# Reading a Leucine-Rich Groove: Substitutions in a Minibinder Against DIR1

One glutamate gives this site its character. It stands just ahead of a leucine-rich stretch, so a binder has to satisfy a negative charge and cover greasy surface almost in the same place. The target is DIR1, a putative lipid-transfer protein, and the binder is a 67-residue minibinder made of three helices. Nothing here was tested at the bench: the structures and the outcomes alike are computed.

Target sequence: MVIFCFEGSSRGLSLCNMNDEGIEACKASVSEPNPVDPSAECCSALAGADLECLCSYKDNPELPLLGIDPALAMALPAKCNLTTPANC

Starting binder sequence: PKVKLSPEEYEELKRALERQKRRAENQGDTKAVRIFDKLIEYFEKKGREPSALLLILLKILLKAFAA

Here is the predicted structure of the unmutated complex.
């Protein structure tokens, strides 16, 4: 049943006003090799997110380690018709 | 931001990653083995204070490999 007994609990993780479900919904749109257009769930999560906070992670080595393309991540809010922070 | 893990949480996550690497080895999925091997190495470097980003991405990855 559970690979993570304590993780299967409700220890919710969030980053920049996005919970793990929101990040999961957007992951396919920022991952190589075949990024997909952002889903409505992804765009909704980004609309509520602190985009400046997310921008601060663009140089984080964990992104490429886990298959996330920082350039696709930076372009994603525009695909949802959202404004990206200028200090990216 | 970083999340501080209790010793129990740290060991549980580390063992879960090692378990998934072993399952991938048994399945012959060399791409997954490489991914988990790199993640274990990186997670050990961070110790009990991994970034929230790392934990979220690990949770998503482990969920995807759960059957």
């Amino acid at each position: 049943m559970v690979i993570f007994c304590f993780e299967g609990s409700s220890r919710g993780l969030s980053l920049c006003n996005m919970n793990d479900e929101g990040i999961e919904a957007c992951k396919a749109s920022v991952s190589e090799p075949n990024p997909v257009d952002p889903s409505a769930e992804c765009c909704s999560a980004l609309a509520g997110a602190d985009l400046e906070c997310l921008c601060s992670y663009k140089d984080n080595p964990e992104l490429p380690l886990l298959g996330i393309d920082p350039a696709l991540a930076m372009a994603l809010p525009a695909k949802c018709n959202l404004t990206t922070p200028a200090n990216c | 931001p970083k999340v501080k893990l209790s010793p129990e949480e740290y060991e549980e996550l580390k063992r879960a990653l090692e378990r998934q690497k072993r399952r991938a080895e048994n399945q012959g999925d060399t791409k997954a083995v490489r991914i988990f091997d790199k993640l274990i190495e990186y997670f050990e470097k961070k110790g009990r204070e991994p970034s929230a980003l790392l934990l979220i991405l690990l949770k998503i990855l482990l969920k995807a490999f759960a059957a």

The glutamate is the target's E62, followed by L63, P64, L65 and L66. Nearby, the target's L13, L15 and I23 add more apolar surface, while its D20 and E24 add negative charge. In the starting model, the binder's helix 3 covers much of this ground. Its helix 2 reaches E62 and L65, and its helix 1 lies near the target's F4, F6 and R11.

Each mutant below is compared with the working design, meaning the best design so far. Its substitutions are kept only if it is predicted to do better.

## E9I + I56N

Is E9I + I56N an upgrade over the working design for binding?

Result: No, it's a predicted downgrade, and the starting binder remains the working design.

In that design, E9 on helix 1 forms a salt bridge with the target's R11. I56 on helix 3 nestles among the target's L13, S14, D20 and I23. The mutant's model is too uncertain to show what replaces these contacts. A likely reason for the loss is that asparagine's polar amide suits the apolar L13 and I23 poorly, though E9I may also contribute.

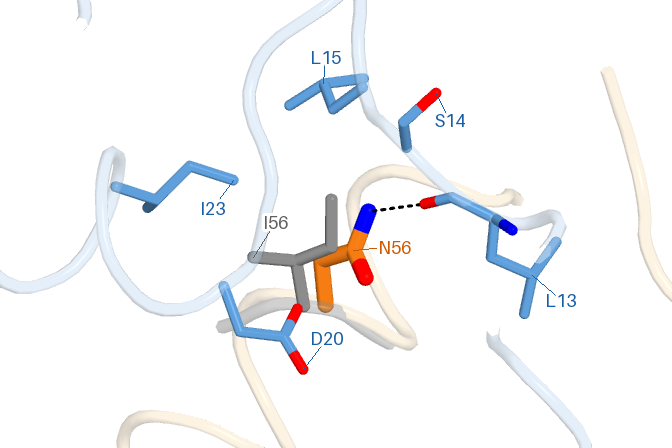
Close-up of I56N, with the old side chain in gray, the new one in orange, and the target's L13, S14, L15, D20 and I23 in blue. The close-ups each come from a single predicted structure, whose polar contacts are dashed; the text counts only contacts that most of the models share.

## I35R + L54F + A67Q

Would the I35R + L54F + A67Q mutant outcompete the working design for the target?

Result: Yes, plausibly it would; the prediction is a plain gain, and all three substitutions are carried forward.

On helix 3, L54 rests against the target's E62, and F54 covers both E62 and L66. On helix 2, I35 has no steady partner, while R35 makes slight contact with the target's L65 and G67. Position 67, at the binder's tail, has no steady contact before or after. Phenylalanine's larger apolar surface may help at L66, but the three substitutions are not separated.

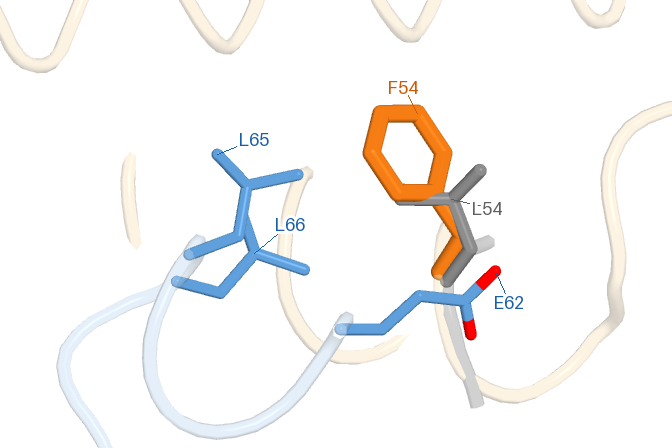
Close-up of L54F with the target's E62, L65 and L66.

## E9F + L13V + L61V

Determine whether binding rises after E9F + L13V + L61V.

Result: No, it is predicted to stay flat, so the working design is unchanged.

F9 gives up E9's salt bridge with the target's R11 and its packing on F4, and sits against C5, F6 and S9 instead. V13 shifts from the target's F4 to F6. On helix 3, V61 keeps only light contact, now with K27 as well as L66. The aromatic ring's new packing perhaps offsets the lost charge pairing.

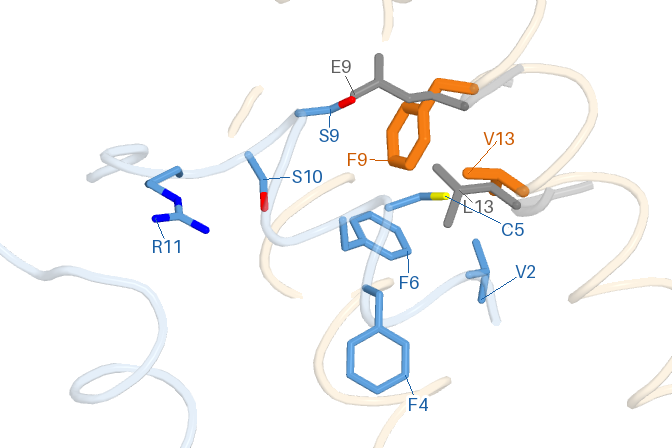
Close-up of E9F and L13V with the target's V2, F4, C5, F6, S9, S10 and R11.

## A52K + K63R

Is it correct to say that the A52K + K63R mutant outperforms the working design in binding the target?

Result: Incorrect; predicted performance is on par, and neither substitution is kept.

Both positions are on helix 3. A52 touches nothing steadily, whereas K52 packs on the target's L13 and hydrogen-bonds to the backbone of S14. K63 pairs with the target's E24, and R63 pairs with both E7 and E24. Meanwhile, helix 1 loses E9's salt bridge with R11 and L13's packing on F4. The gains and losses may simply cancel.

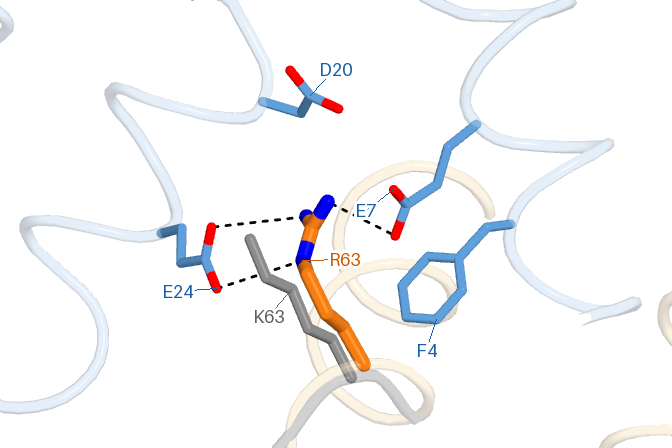
Close-up of K63R with the target's F4, E7, D20 and E24.

## A52K + I60V

How does A52K + I60V change affinity for the target?

Result: It probably raises it, by a plain predicted margin, and both substitutions join the working design.

K52 again packs on the target's L13 and hydrogen-bonds to the backbone of S14. V60, also on helix 3, keeps the target's I23 and E24, gains D20 and lets go of K27. Lysine's length may be useful at position 52, where alanine is too short to make these contacts. Yet A52K came out level when paired with K63R, so it cannot be given the credit alone.

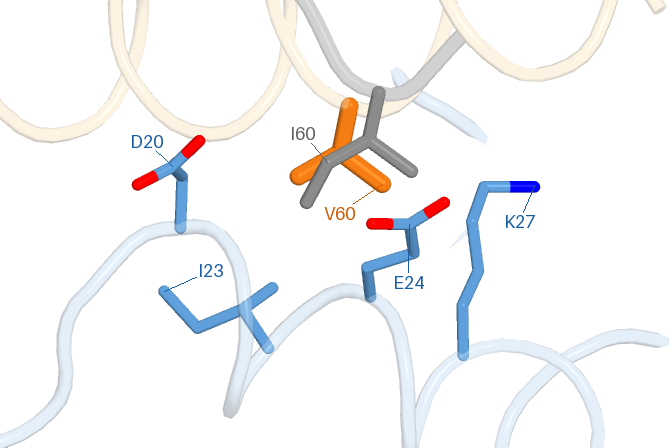
Close-up of I60V with the target's D20, I23, E24 and K27.

## L13R + L39V

Relative to the working design, would L13R + L39V be expected to raise or lower binding to the target?

Result: Raise it, most likely, by a plain margin; both substitutions are carried forward.

On helix 1, L13 packs on the target's F6, but R13 has no steady contact. On helix 2, V39 covers the same L65 and L66 as L39 did. Elsewhere, the backbone of F54 gains a hydrogen bond to the target's E62, and L57 gains packing on L63. These shifts are favorable, but the direct contacts at the two substituted positions do not explain the gain.

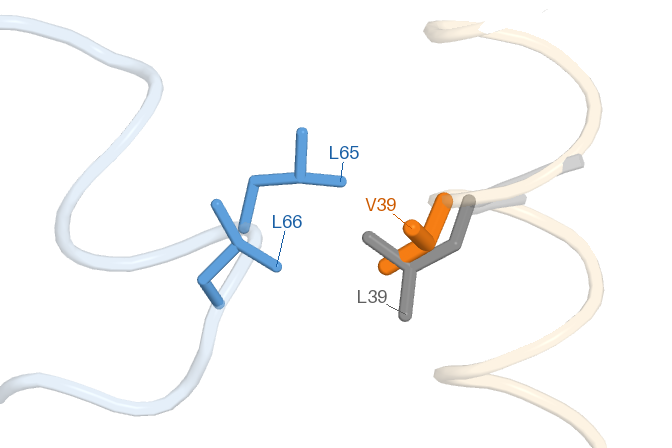
Close-up of L39V with the target's L65 and L66.

## R19E + L53Y + L61P

Is R19E + L53Y + L61P an upgrade over the working design for binding?

Result: No, it's a large predicted downgrade, and the working design stands.

R19, on helix 1, has no steady contact to lose. On helix 3, L53 packs on the target's L15, Y57 and N60, and L61 packs on L66. The mutant's binding arrangement cannot be modelled with confidence, so its new contacts are unknown. Proline fits poorly inside a helix, which makes L61P a reasonable suspect, but the other two substitutions are not cleared.

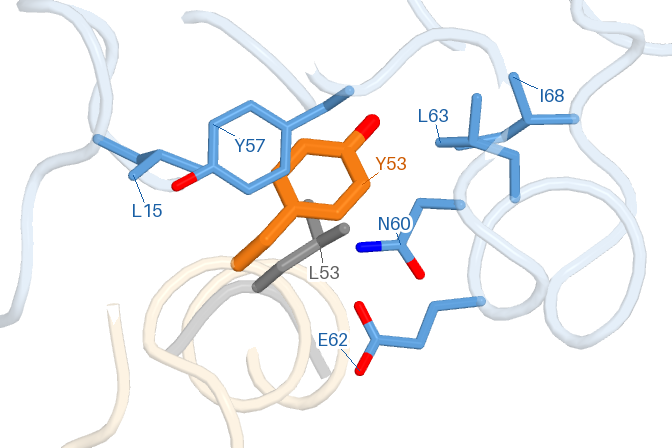
Close-up of L53Y with the target's L15, Y57, N60, E62, L63 and I68.

## R13K + F54M + L55A

Would the R13K + F54M + L55A mutant outcompete the working design for the target?

Result: No, plausibly it would lose, and by a large predicted margin; nothing is carried forward.

Position 13 has no steady contact with either side chain. M54 still packs on the target's E62 and L66, but L65 and the backbone hydrogen bond to E62 are gone. L55 packs on the target's L13, which A55 only grazes. The likely reason is reduced apolar cover on helix 3, since both new side chains there are smaller. How the loss divides between them is unknown.

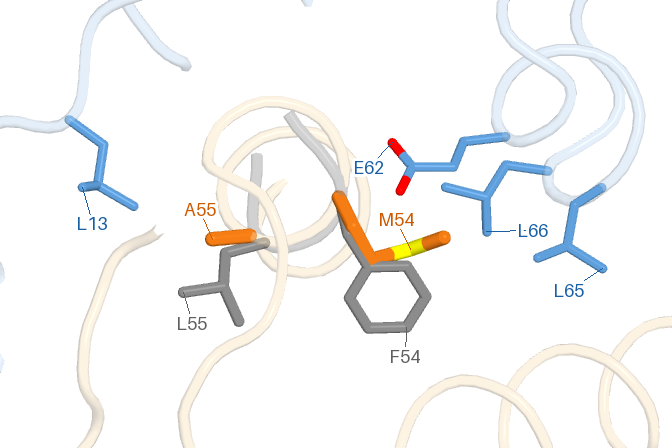
Close-up of F54M and L55A with the target's L13, E62, L65 and L66.

## I56L + K63R

Determine whether binding rises after I56L + K63R.

Result: Yes, it is predicted to rise, by a plain margin, and both substitutions enter the working design.

L56 holds all of I56's partners on the target, L13, S14, L15, D20 and I23, and adds N19. K63 has a salt bridge with the target's E24, while R63 pairs with both D20 and E24. Pairing with two acids instead of one may help. Still, K63R came out level beside A52K, so the gain belongs to the pair.

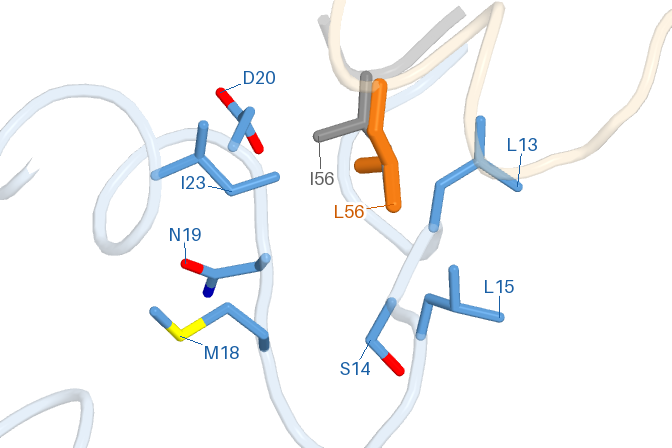
Close-up of I56L with the target's L13, S14, L15, M18, N19, D20 and I23.

## K2N + K38R

Is it correct to say that the K2N + K38R mutant outperforms the working design in binding the target?

Result: Incorrect; predicted performance is on par, and the working design keeps both lysines.

Position 2, in the loop before helix 1, has no steady contact with either residue. On helix 2, K38 and R38 both make only a glancing contact with the target's L65. L57 loses its packing on I68, with no visible cost. The level result probably reflects how little these two side chains do at the interface, and K38R also preserves the positive charge.

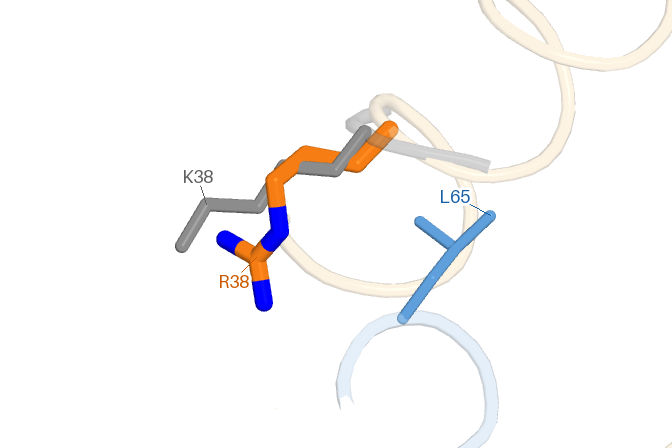
Close-up of K38R with the target's L65.

## R35H + K52L + R63F

How does R35H + K52L + R63F change affinity for the target?

Result: It probably lowers it, by a plain predicted margin, so all three substitutions are dropped.

R35 hydrogen-bonds to the backbone of the target's P64 and L65, but H35 only skims L65. L52 keeps K52's packing on the target's L13 and L15 without its hydrogen bond to the backbone of S14. F63 packs on E24, but R63's salt bridges with D20 and E24 are lost. The shared theme, and a likely cause, is the loss of polar and charged links.

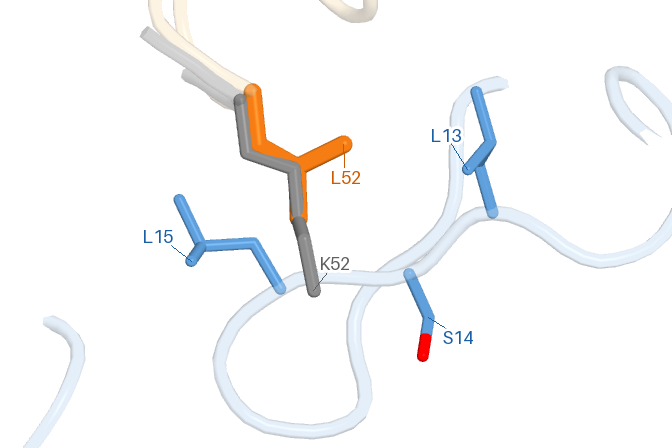
Close-up of K52L with the target's L13, S14 and L15.

## F54R + R63K

Relative to the working design, would F54R + R63K be expected to raise or lower binding to the target?

Result: Lower it, most likely, and by a large margin; the working design is unchanged.

F54 packs on the target's E62 and L66, and its backbone hydrogen-bonds to E62. R63 pairs with D20 and E24. No dependable arrangement emerges for the mutant. Lysine served at position 63 in earlier working designs, so F54R is the likelier culprit: it trades an apolar ring for a charged chain beside L66. That remains an inference.

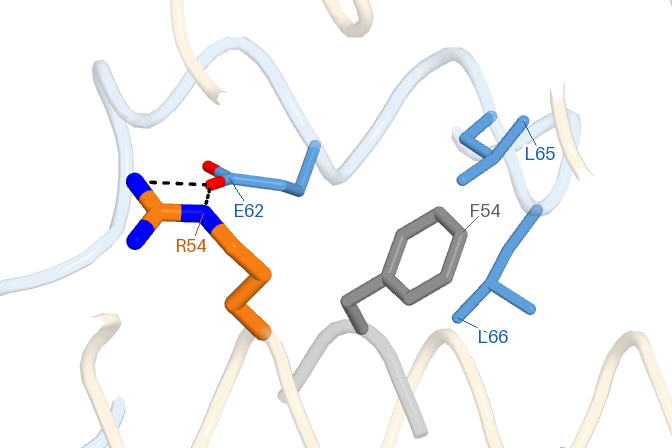
Close-up of F54R with the target's E62, L65 and L66.

## L58H + K59A

Is L58H + K59A an upgrade over the working design for binding?

Result: No, it's a large predicted downgrade, and neither substitution is kept.

Both positions are on helix 3. L58 and H58 alike make only slight contact with the target's L66. K59 packs on the target's D20 and forms a salt bridge with it, whereas A59 merely brushes S10. Losing the positive charge opposite D20 is the likeliest explanation, although L58H cannot be excluded.

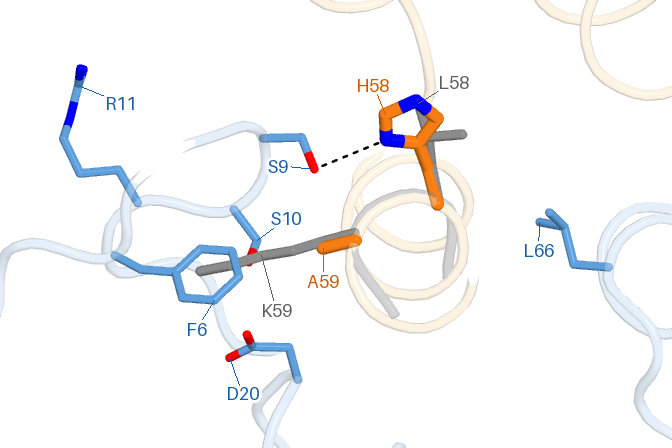
Close-up of K59A and L58H with the target's F6, S9, S10, R11, D20 and L66.

## K38W + Y42M + R63F

Would the K38W + Y42M + R63F mutant outcompete the working design for the target?

Result: No, plausibly it would lose, by a large predicted margin; the working design stands.

On helix 2, W38 gains real packing on the target's L65. M42 keeps Y42's packing on L65 but loses both its hydrogen bond to E62 and its packing there. On helix 3, F63 only grazes E24, and the salt bridges with D20 and E24 vanish. K46 does gain a salt bridge with E62. Even so, the added apolar surface probably fails to repay the polar partners removed from the target's acids.

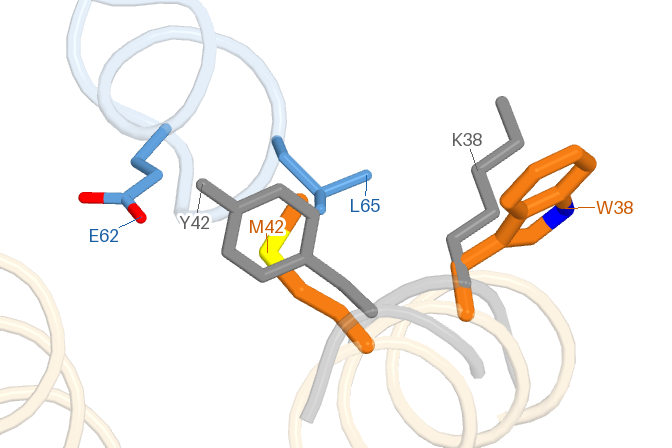
Close-up of Y42M and K38W with the target's E62 and L65.

## R35K + L53F + L57P

Determine whether binding rises after R35K + L53F + L57P.

Result: No, it is predicted to fall, and by a large amount; nothing is carried forward.

R35 hydrogen-bonds to the backbone of the target's P64 and L65. L53 packs on L15, Y57 and N60, and L57 on I23, L63, L66 and I68. The mutant has no reliable modelled interface to set against these. Proline within helix 3 is again a likely problem, here at a position with broad apolar contact, but R35K and L53F are not tested apart from it.

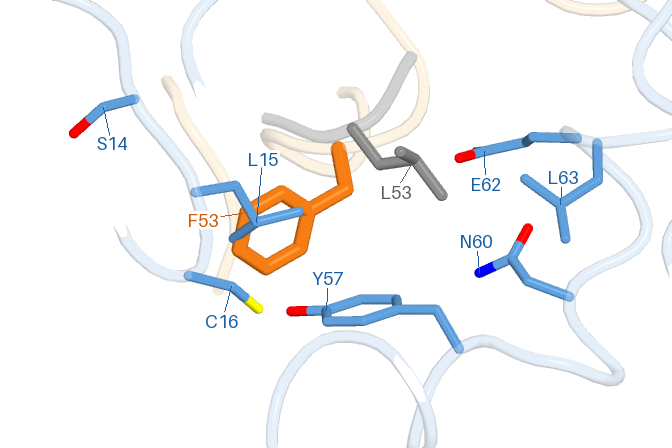
Close-up of L53F, the mutant laid onto the earlier design's pose, with the target's S14, L15, C16, Y57, N60, E62 and L63.

## Y42W + F54H

Is it correct to say that the Y42W + F54H mutant outperforms the working design in binding the target?

Result: Incorrect; it is predicted to underperform by a large margin, and the working design is retained.

Y42 hydrogen-bonds to the target's E62 and packs on E62 and L65. F54 packs on E62 and L66 beside it. The mutant's own contacts cannot be read with confidence. Tryptophan lacks tyrosine's hydroxyl, and histidine is more polar than phenylalanine, so both changes may suit this corner less well. Their shares cannot be separated.

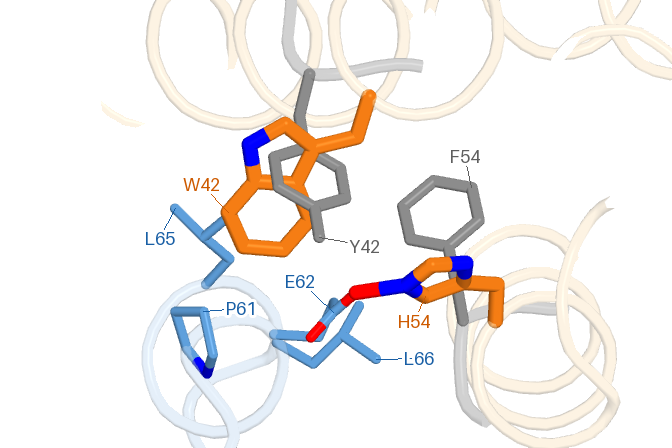
Close-up of F54H and Y42W with the target's P61, E62, L65 and L66.

## The Design That Remains

The best design overall is the I56L + K63R mutant, which also carries the substitutions kept before it. It is predicted to bind far better than the starting binder, and its modelled interface is confident.

Final binder sequence: PKVKLSPEEYEERKRALERQKRRAENQGDTKAVRRFDKVIEYFEKKGREPSKLFLLLLKVLLRAFAQ

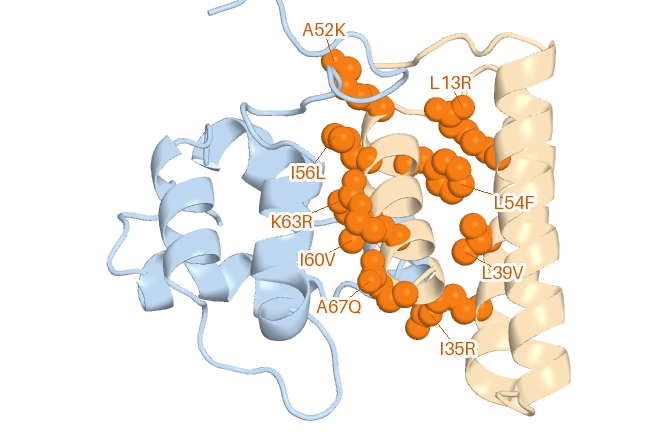
The whole final complex, with the target in pale blue, the binder in pale orange, and the side chains that differ from the start as orange spheres.

## What This Target Wants From a Binder

The predictions favor a helix 3 that is apolar where it meets the target's leucines. In the final model, L53, L55, L56 and L57 cover the target's L13, L15, I23, L63 and L66. Asparagine at 56 and alanine at 55 both appear in losing mutants. Proline appears in two large losses, at 57 and 61, so it is best avoided within this helix.

Positive charge belongs opposite the target's D20 and E24. K59 and R63 supply it, and the mutants that removed either charge all lost ground. Arginine at 63 pairs with both acids in the final model, but its advantage over lysine is unsettled.

Around E62, the predictions favor tyrosine at 42 and phenylalanine at 54. Methionine and tryptophan at 42 fell short, as did methionine, arginine and histidine at 54, always alongside other substitutions. Long polar side chains at 35 and 52 can reach the target's backbone, and swapping them out never helped.

Helix 1 looks more forgiving: changes at 9 and 13 include level and improved results. Most substitutions were tried in company, so these are leanings to test one at a time, not settled rules.